User: My target is a DUF503 domain-containing protein from Cyanophyceae. Where does this 66-residue minibinder sit on it?

Target: MNTVVIQIGNSDDRLSQRDWVRFRARVREVVCRYCAQIHFDGHSNSDAVWQNACFVAEIPEGLSEVALKDVLSEISDEFGQDSIAFTTGTTEFV

Starting binder: GKLKLLSVRRELYKDPPDENGLIEVVVPYEETYIDEETGEKTIETALLVYELNEKEVEEFIKKFRQ

Advisor: Three binder strands lie against an arginine-rich target helix and nearby residues. Binder Tyr13 nestles among target Gln17, Trp20, Val21 and Ser46, while binder Glu11 and Glu24 pair with target Arg24 and Arg18, respectively. All structures and outcomes here are computed predictions, untested by experiment. Each mutant is compared with the template, the best design so far.

User: What happens with Glu24 to Tyr and Thr45 to Tyr?

Advisor: Predicted binding is sharply reduced, and no reliable pose emerges. Glu24's salt bridge to target Arg18 is removed, and a large ring replaces the threonine against target Ala25. Either could be responsible.

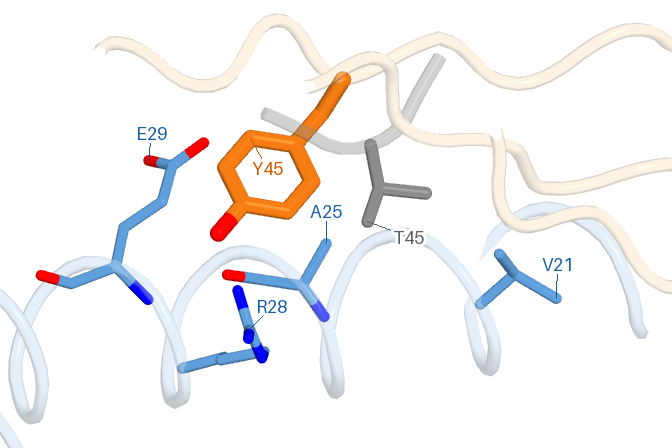
Thr45 to Tyr on the template's pose near target Val21, Ala25, Arg28 and Glu29, with the old side chain gray, the new orange and target residues blue. Only one of the repeated predictions is pictured each time, with dashes for its possible hydrogen bonds; some don't hold up in repeat predictions, and the text doesn't count them.

User: And Leu12 to Asp with Tyr13 to Thr?

Advisor: This mutant is far inferior by the score and cannot be placed confidently. Threonine probably cannot reproduce Tyr13's broad packing or its hydrogen bond to target Arg24. Aspartate might also disturb the backbone hydrogen bond from Leu12 to target Ser46.

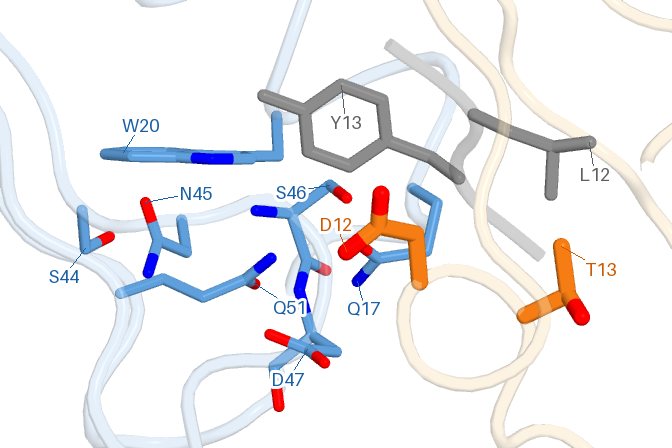
Leu12 to Asp and Tyr13 to Thr on the template's pose, near target Gln17, Trp20 and Ser46.

User: What about Glu11 to Met alone?

Advisor: The swap is computed to be unfavorable. Methionine touches target Arg24 and His43 but loses the salt bridge to the first and the hydrogen bond to the second. Binder Leu12 and Tyr13 lose hydrogen bonds too. A new salt bridge from binder Arg9 to target Asp41 apparently cannot compensate.

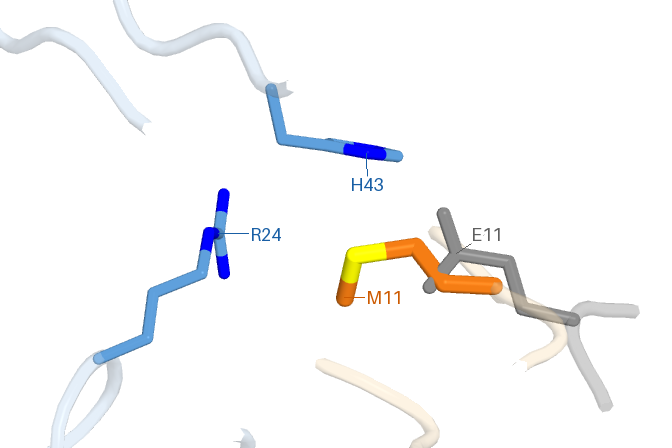
Glu11 to Met beside target Arg24 and His43.

User: Tyr13 to Val with Pro28 to Glu?

Advisor: Predicted binding is greatly reduced, with no dependable pose. Valine lacks tyrosine's ring and hydroxyl, while glutamate puts a charge where proline meets nonpolar target Val21. Both are plausible costs.

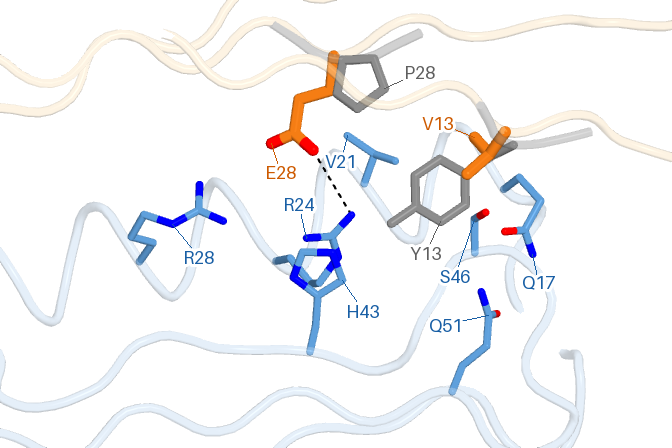
Tyr13 to Val and Pro28 to Glu near target Gln17, Val21 and Arg24.

User: How do Asp15 to Thr and Thr45 to Met fare?

Advisor: The pair is computed to be strongly unfavorable, leaving the placement uncertain. In the template, loop residue Asp15 rests against target Ser16 and Gln17 and hydrogen-bonds to the Gln17 backbone. Threonine may do this poorly, though methionine's bulk could also matter.

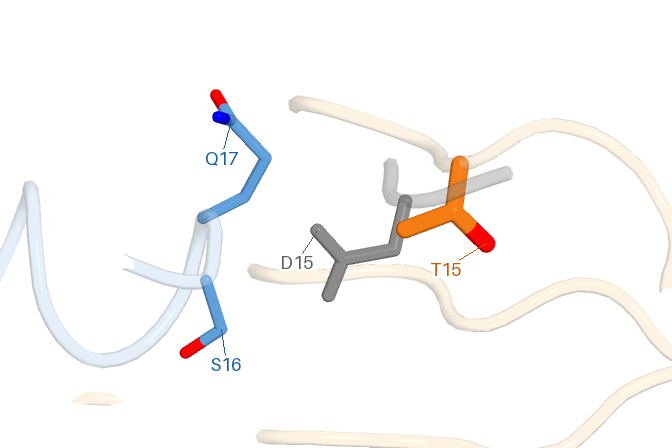
Asp15 to Thr on the template's pose, beside target Ser16 and Gln17.

User: Thr45 to Asn with Leu47 to Ser?

Advisor: Predicted binding is essentially unchanged. Asn45 loses touch with target Ala25, and Ser47 only grazes target Val21, whereas leucine lies against Val21 and Arg22. These third-strand contacts seem dispensable here. The template stays.

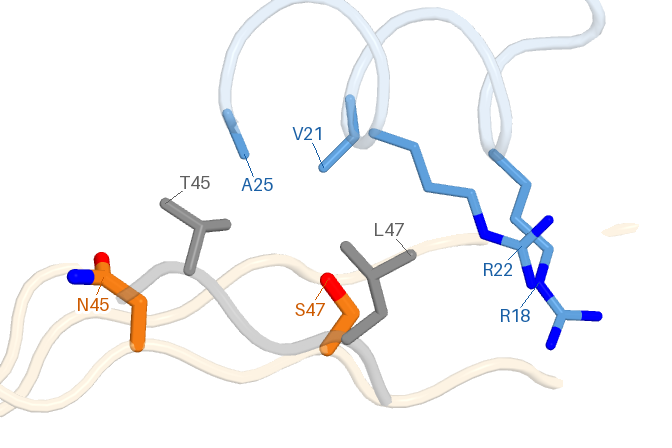
Thr45 to Asn and Leu47 to Ser near target Val21, Arg22 and Ala25.

User: Asp15 to Gln and Glu24 to Leu?

Advisor: By the score, this mutant is far inferior, and its pose is unresolved. It removes the acids facing the target's Gln17 backbone and Arg18, probably a poor trade on a positively charged surface.

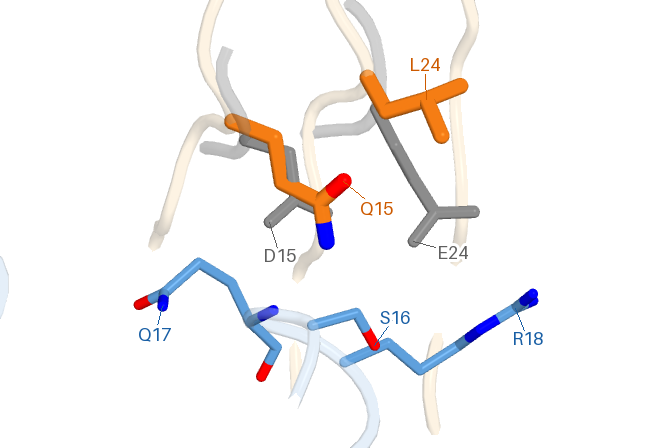
Asp15 to Gln and Glu24 to Leu on the template's pose, near target Ser16, Gln17 and Arg18.

User: What of Asp15 to Ser with Val26 to Trp?

Advisor: Predicted binding is again heavily reduced, without a trustworthy pose. Serine may weaken the loop's hold, or tryptophan may crowd target Arg18, which Val26 lies against.

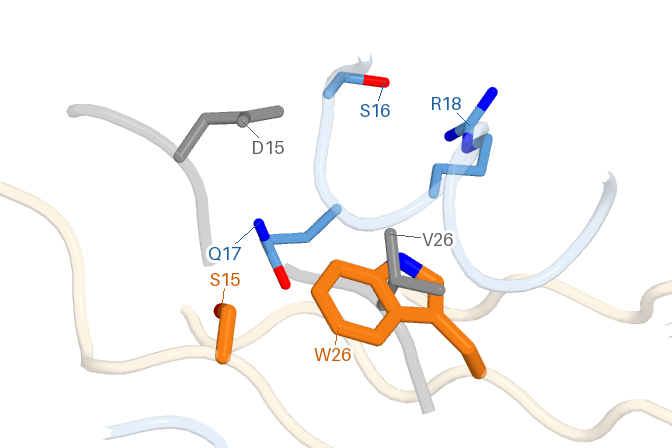
Asp15 to Ser and Val26 to Trp near target Ser16, Gln17 and Arg18.

User: Lys14 to His and Lys41 to Arg?

Advisor: This mutant is superior by the score and becomes the template. Position 14 only brushes target Gln17 before and after, position 41 has no lasting contact, and binder Thr45 and Leu47 lose some packing. The contacts do not explain the gain.

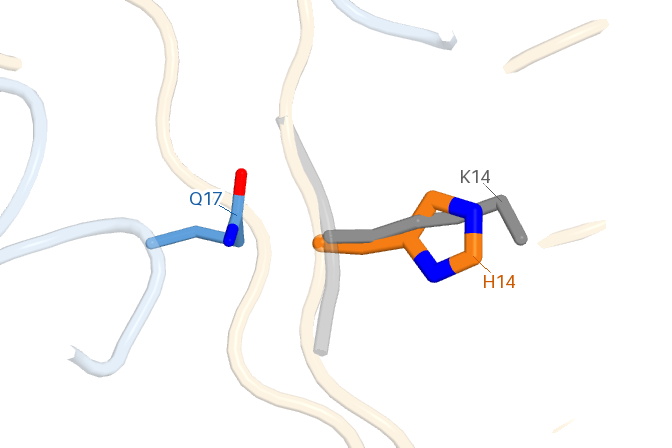
Lys14 to His beside target Gln17.

User: What does Pro28 to Ala do?

Advisor: Predicted binding is improved, and the swap is kept. Alanine still sits against target Val21. Meanwhile, binder Glu30 gains salt bridges to target Arg24 and Arg28, and binder Ile43 meets Arg28. Proline lacks the backbone hydrogen used in strand pairing, so replacing it may let the sheet settle against the helix.

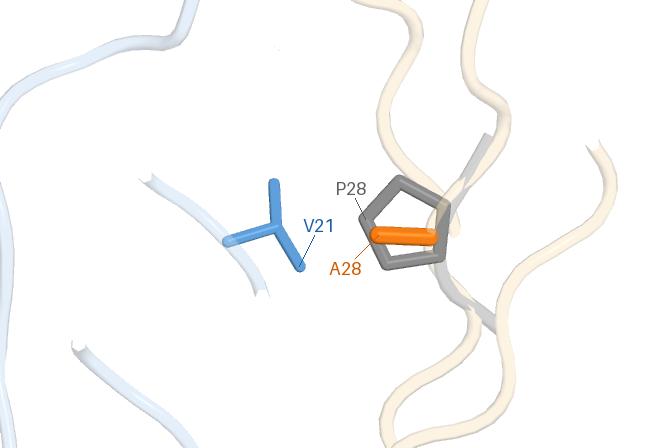
Pro28 to Ala beside target Val21.

User: And Ile43 to Thr?

Advisor: The swap is computed to be about neutral, so the template stays. Both branched side chains lean on target Arg28, suggesting that this contact does not need isoleucine's extra hydrophobic bulk.

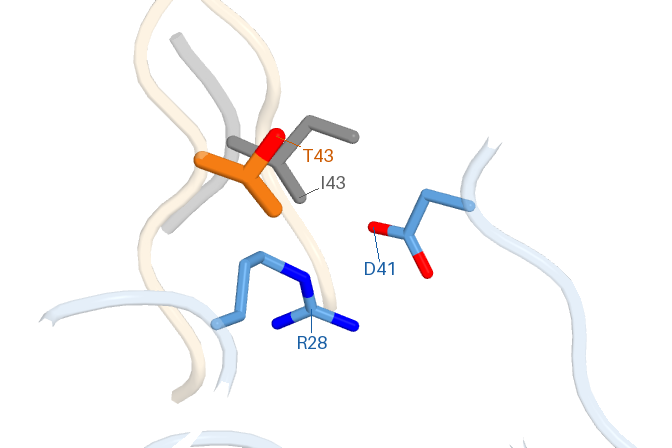
Ile43 to Thr near target Arg28 and Asp41.

User: Glu40 to Lys together with Ile43 to Thr?

Advisor: The pair is computed to be favorable, and both enter the template. Glu40 has no stable contact, but Lys40 lies against target Cys32 and hydrogen-bonds to its backbone. Binder Thr42 also reaches Cys32, while Thr43 stays on target Arg28. Since Thr43 alone is neutral, the swap at 40 probably makes the difference, whether through new contacts or removal of the acid.

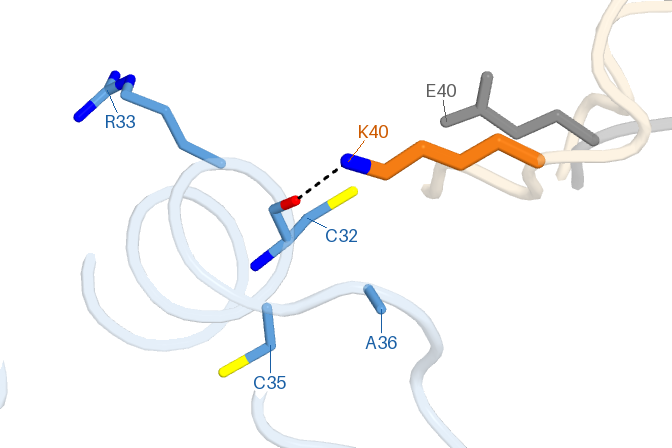
Glu40 to Lys near target Cys32, Arg33, Cys35 and Ala36.

User: Glu51 to Pro with Ile61 to Val?

Advisor: Predicted binding is greatly reduced. Neither original residue steadily touches the target, and afterward Pro51 merely grazes target Arg33, yet binder Tyr13 loses its packing against target Trp20. Proline may distort the third strand, or valine may loosen the packing of the binder's helix.

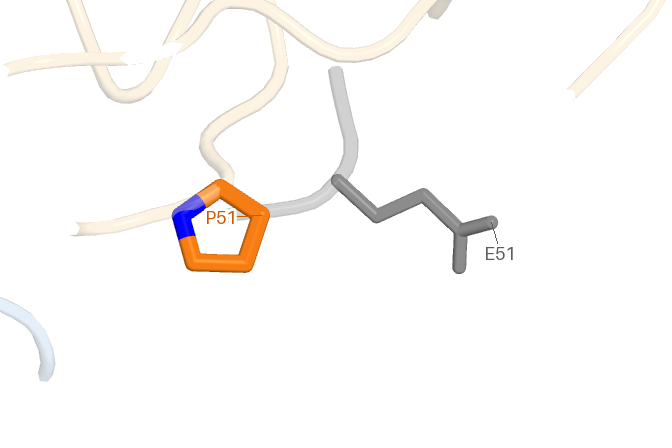
Glu51 to Pro, with the template laid onto the mutant's pose and no target residue close enough to draw.

User: How about Glu11 to Tyr and His14 to Tyr?

Advisor: The mutant is inferior by the score. Tyr11 keeps contact with target His43 but gives up the hydrogen bond to it and the salt bridge to target Arg24. Tyr14, like histidine, hardly reaches target Gln17. As with methionine, packing at 11 seems a poor substitute for charge.

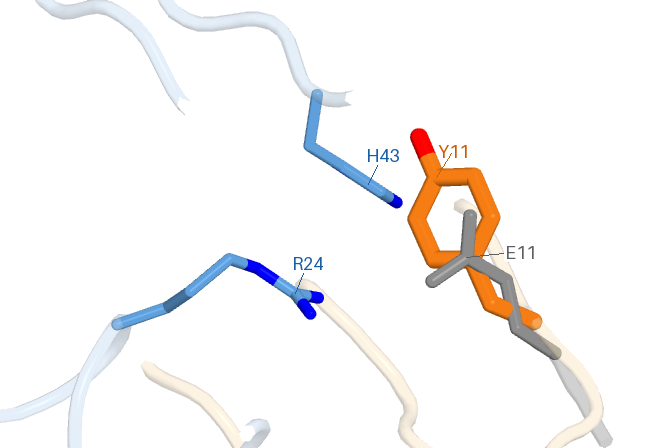
Glu11 to Tyr beside target Arg24 and His43.

User: His14 to Lys with Lys40 to Gln?

Advisor: Predicted binding is about unchanged, and the template stays. Position 14 still skims target Gln17, while binder positions 40 and 42 let go of target Cys32 and Tyr13 leaves target Trp20. Unless the swaps offset each other, those contacts are not essential.

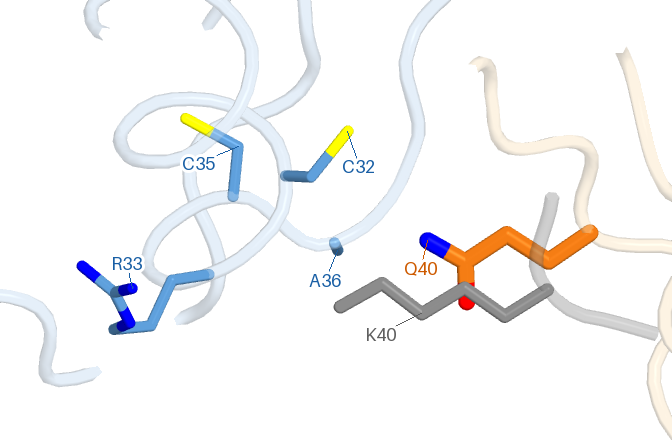
Lys40 to Gln near target Cys32, Arg33, Cys35 and Ala36.

User: Leu12 to Asp with Lys40 to Tyr?

Advisor: This is computed to be highly unfavorable, with no convincing pose. Lys40's contact with target Cys32 appears expendable, so suspicion falls on aspartate, a poor strand former that could disrupt the backbone bond to target Ser46. Tyrosine may contribute too.

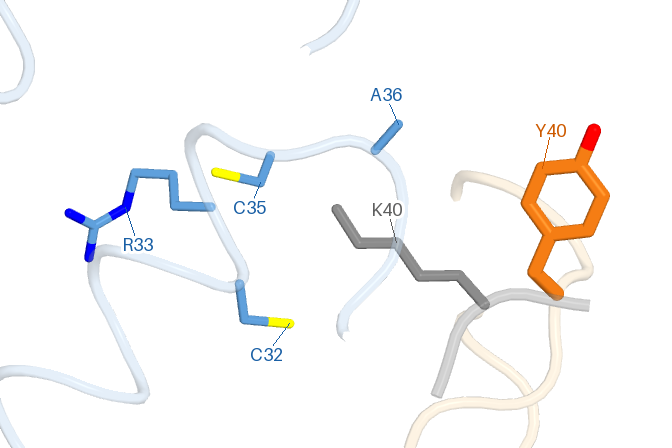
Lys40 to Tyr on the template's pose, near target Cys32, Arg33, Cys35 and Ala36.

User: Glu24 to Thr and Thr43 to Glu?

Advisor: The result is far inferior by the score. Thr24 loses the salt bridge to target Arg18. Glu43 gains one with target Arg28 but sits near negatively charged target Asp41. The lost pairing, the repulsion or both probably outweigh that gain.

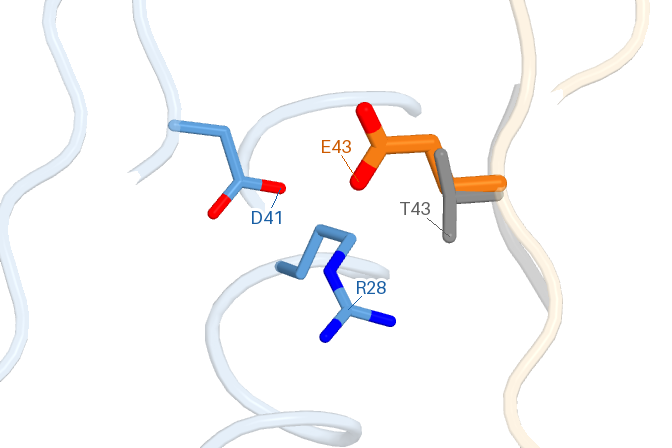
Thr43 to Glu near target Arg28 and Asp41.

User: Glu11 to His with Asp15 to Leu?

Advisor: Predicted binding is severely reduced, and the binder finds no reliable placement. Histidine lacks the negative charge that suits target Arg24, and leucine's side chain cannot hydrogen-bond to the target's Gln17 backbone. Either loss could matter.

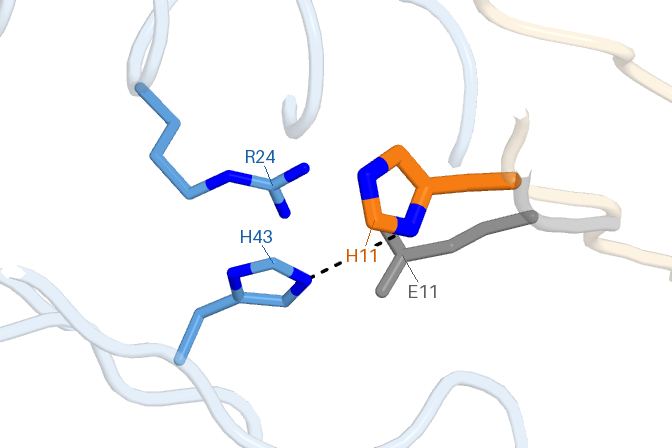
Glu11 to His beside target Arg24 and His43.

User: Which design comes out best?

Advisor: The template carrying Lys14 to His, Pro28 to Ala, Glu40 to Lys, Lys41 to Arg and Ile43 to Thr. It is far superior to the start by the score, with a confidently predicted interface.

Final binder: GKLKLLSVRRELYHDPPDENGLIEVVVAYEETYIDEETGKRTTETALLVYELNEKEVEEFIKKFRQ

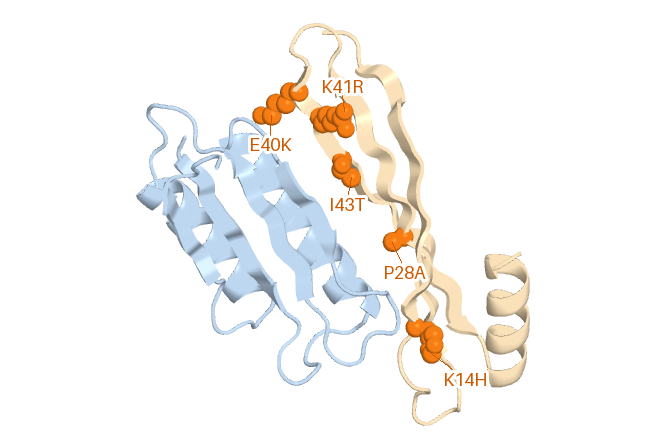
The final complex, with the target pale blue, the binder pale orange and side chains that differ from the start as orange spheres.

User: So what does this target want from a binder?

Advisor: The predictions favor a sheet that presents acids to the target's arginines: binder Glu11 to Arg24, Glu24 to Arg18, and Glu30 to Arg24 and Arg28. They also favor keeping aromatic Tyr13 against the helix, Asp15 at the target's Gln17 backbone and strand-friendly Leu12 beside target Ser46, with small, nonpolar Ala28 over target Val21. Single swaps support Glu11 and Ala28, while the rest is inferred from paired swaps or contacts.

The binder's third strand is more tolerant, accepting lysine or glutamine at 40, isoleucine or threonine at 43, and small polar residues at 45 and 47. The predictions argue against removing the acids at 11, 15 and 24 or shrinking Tyr13. More tentatively, they disfavor proline within strands, bulky residues at 26 and 45, and an acid beside target Asp41.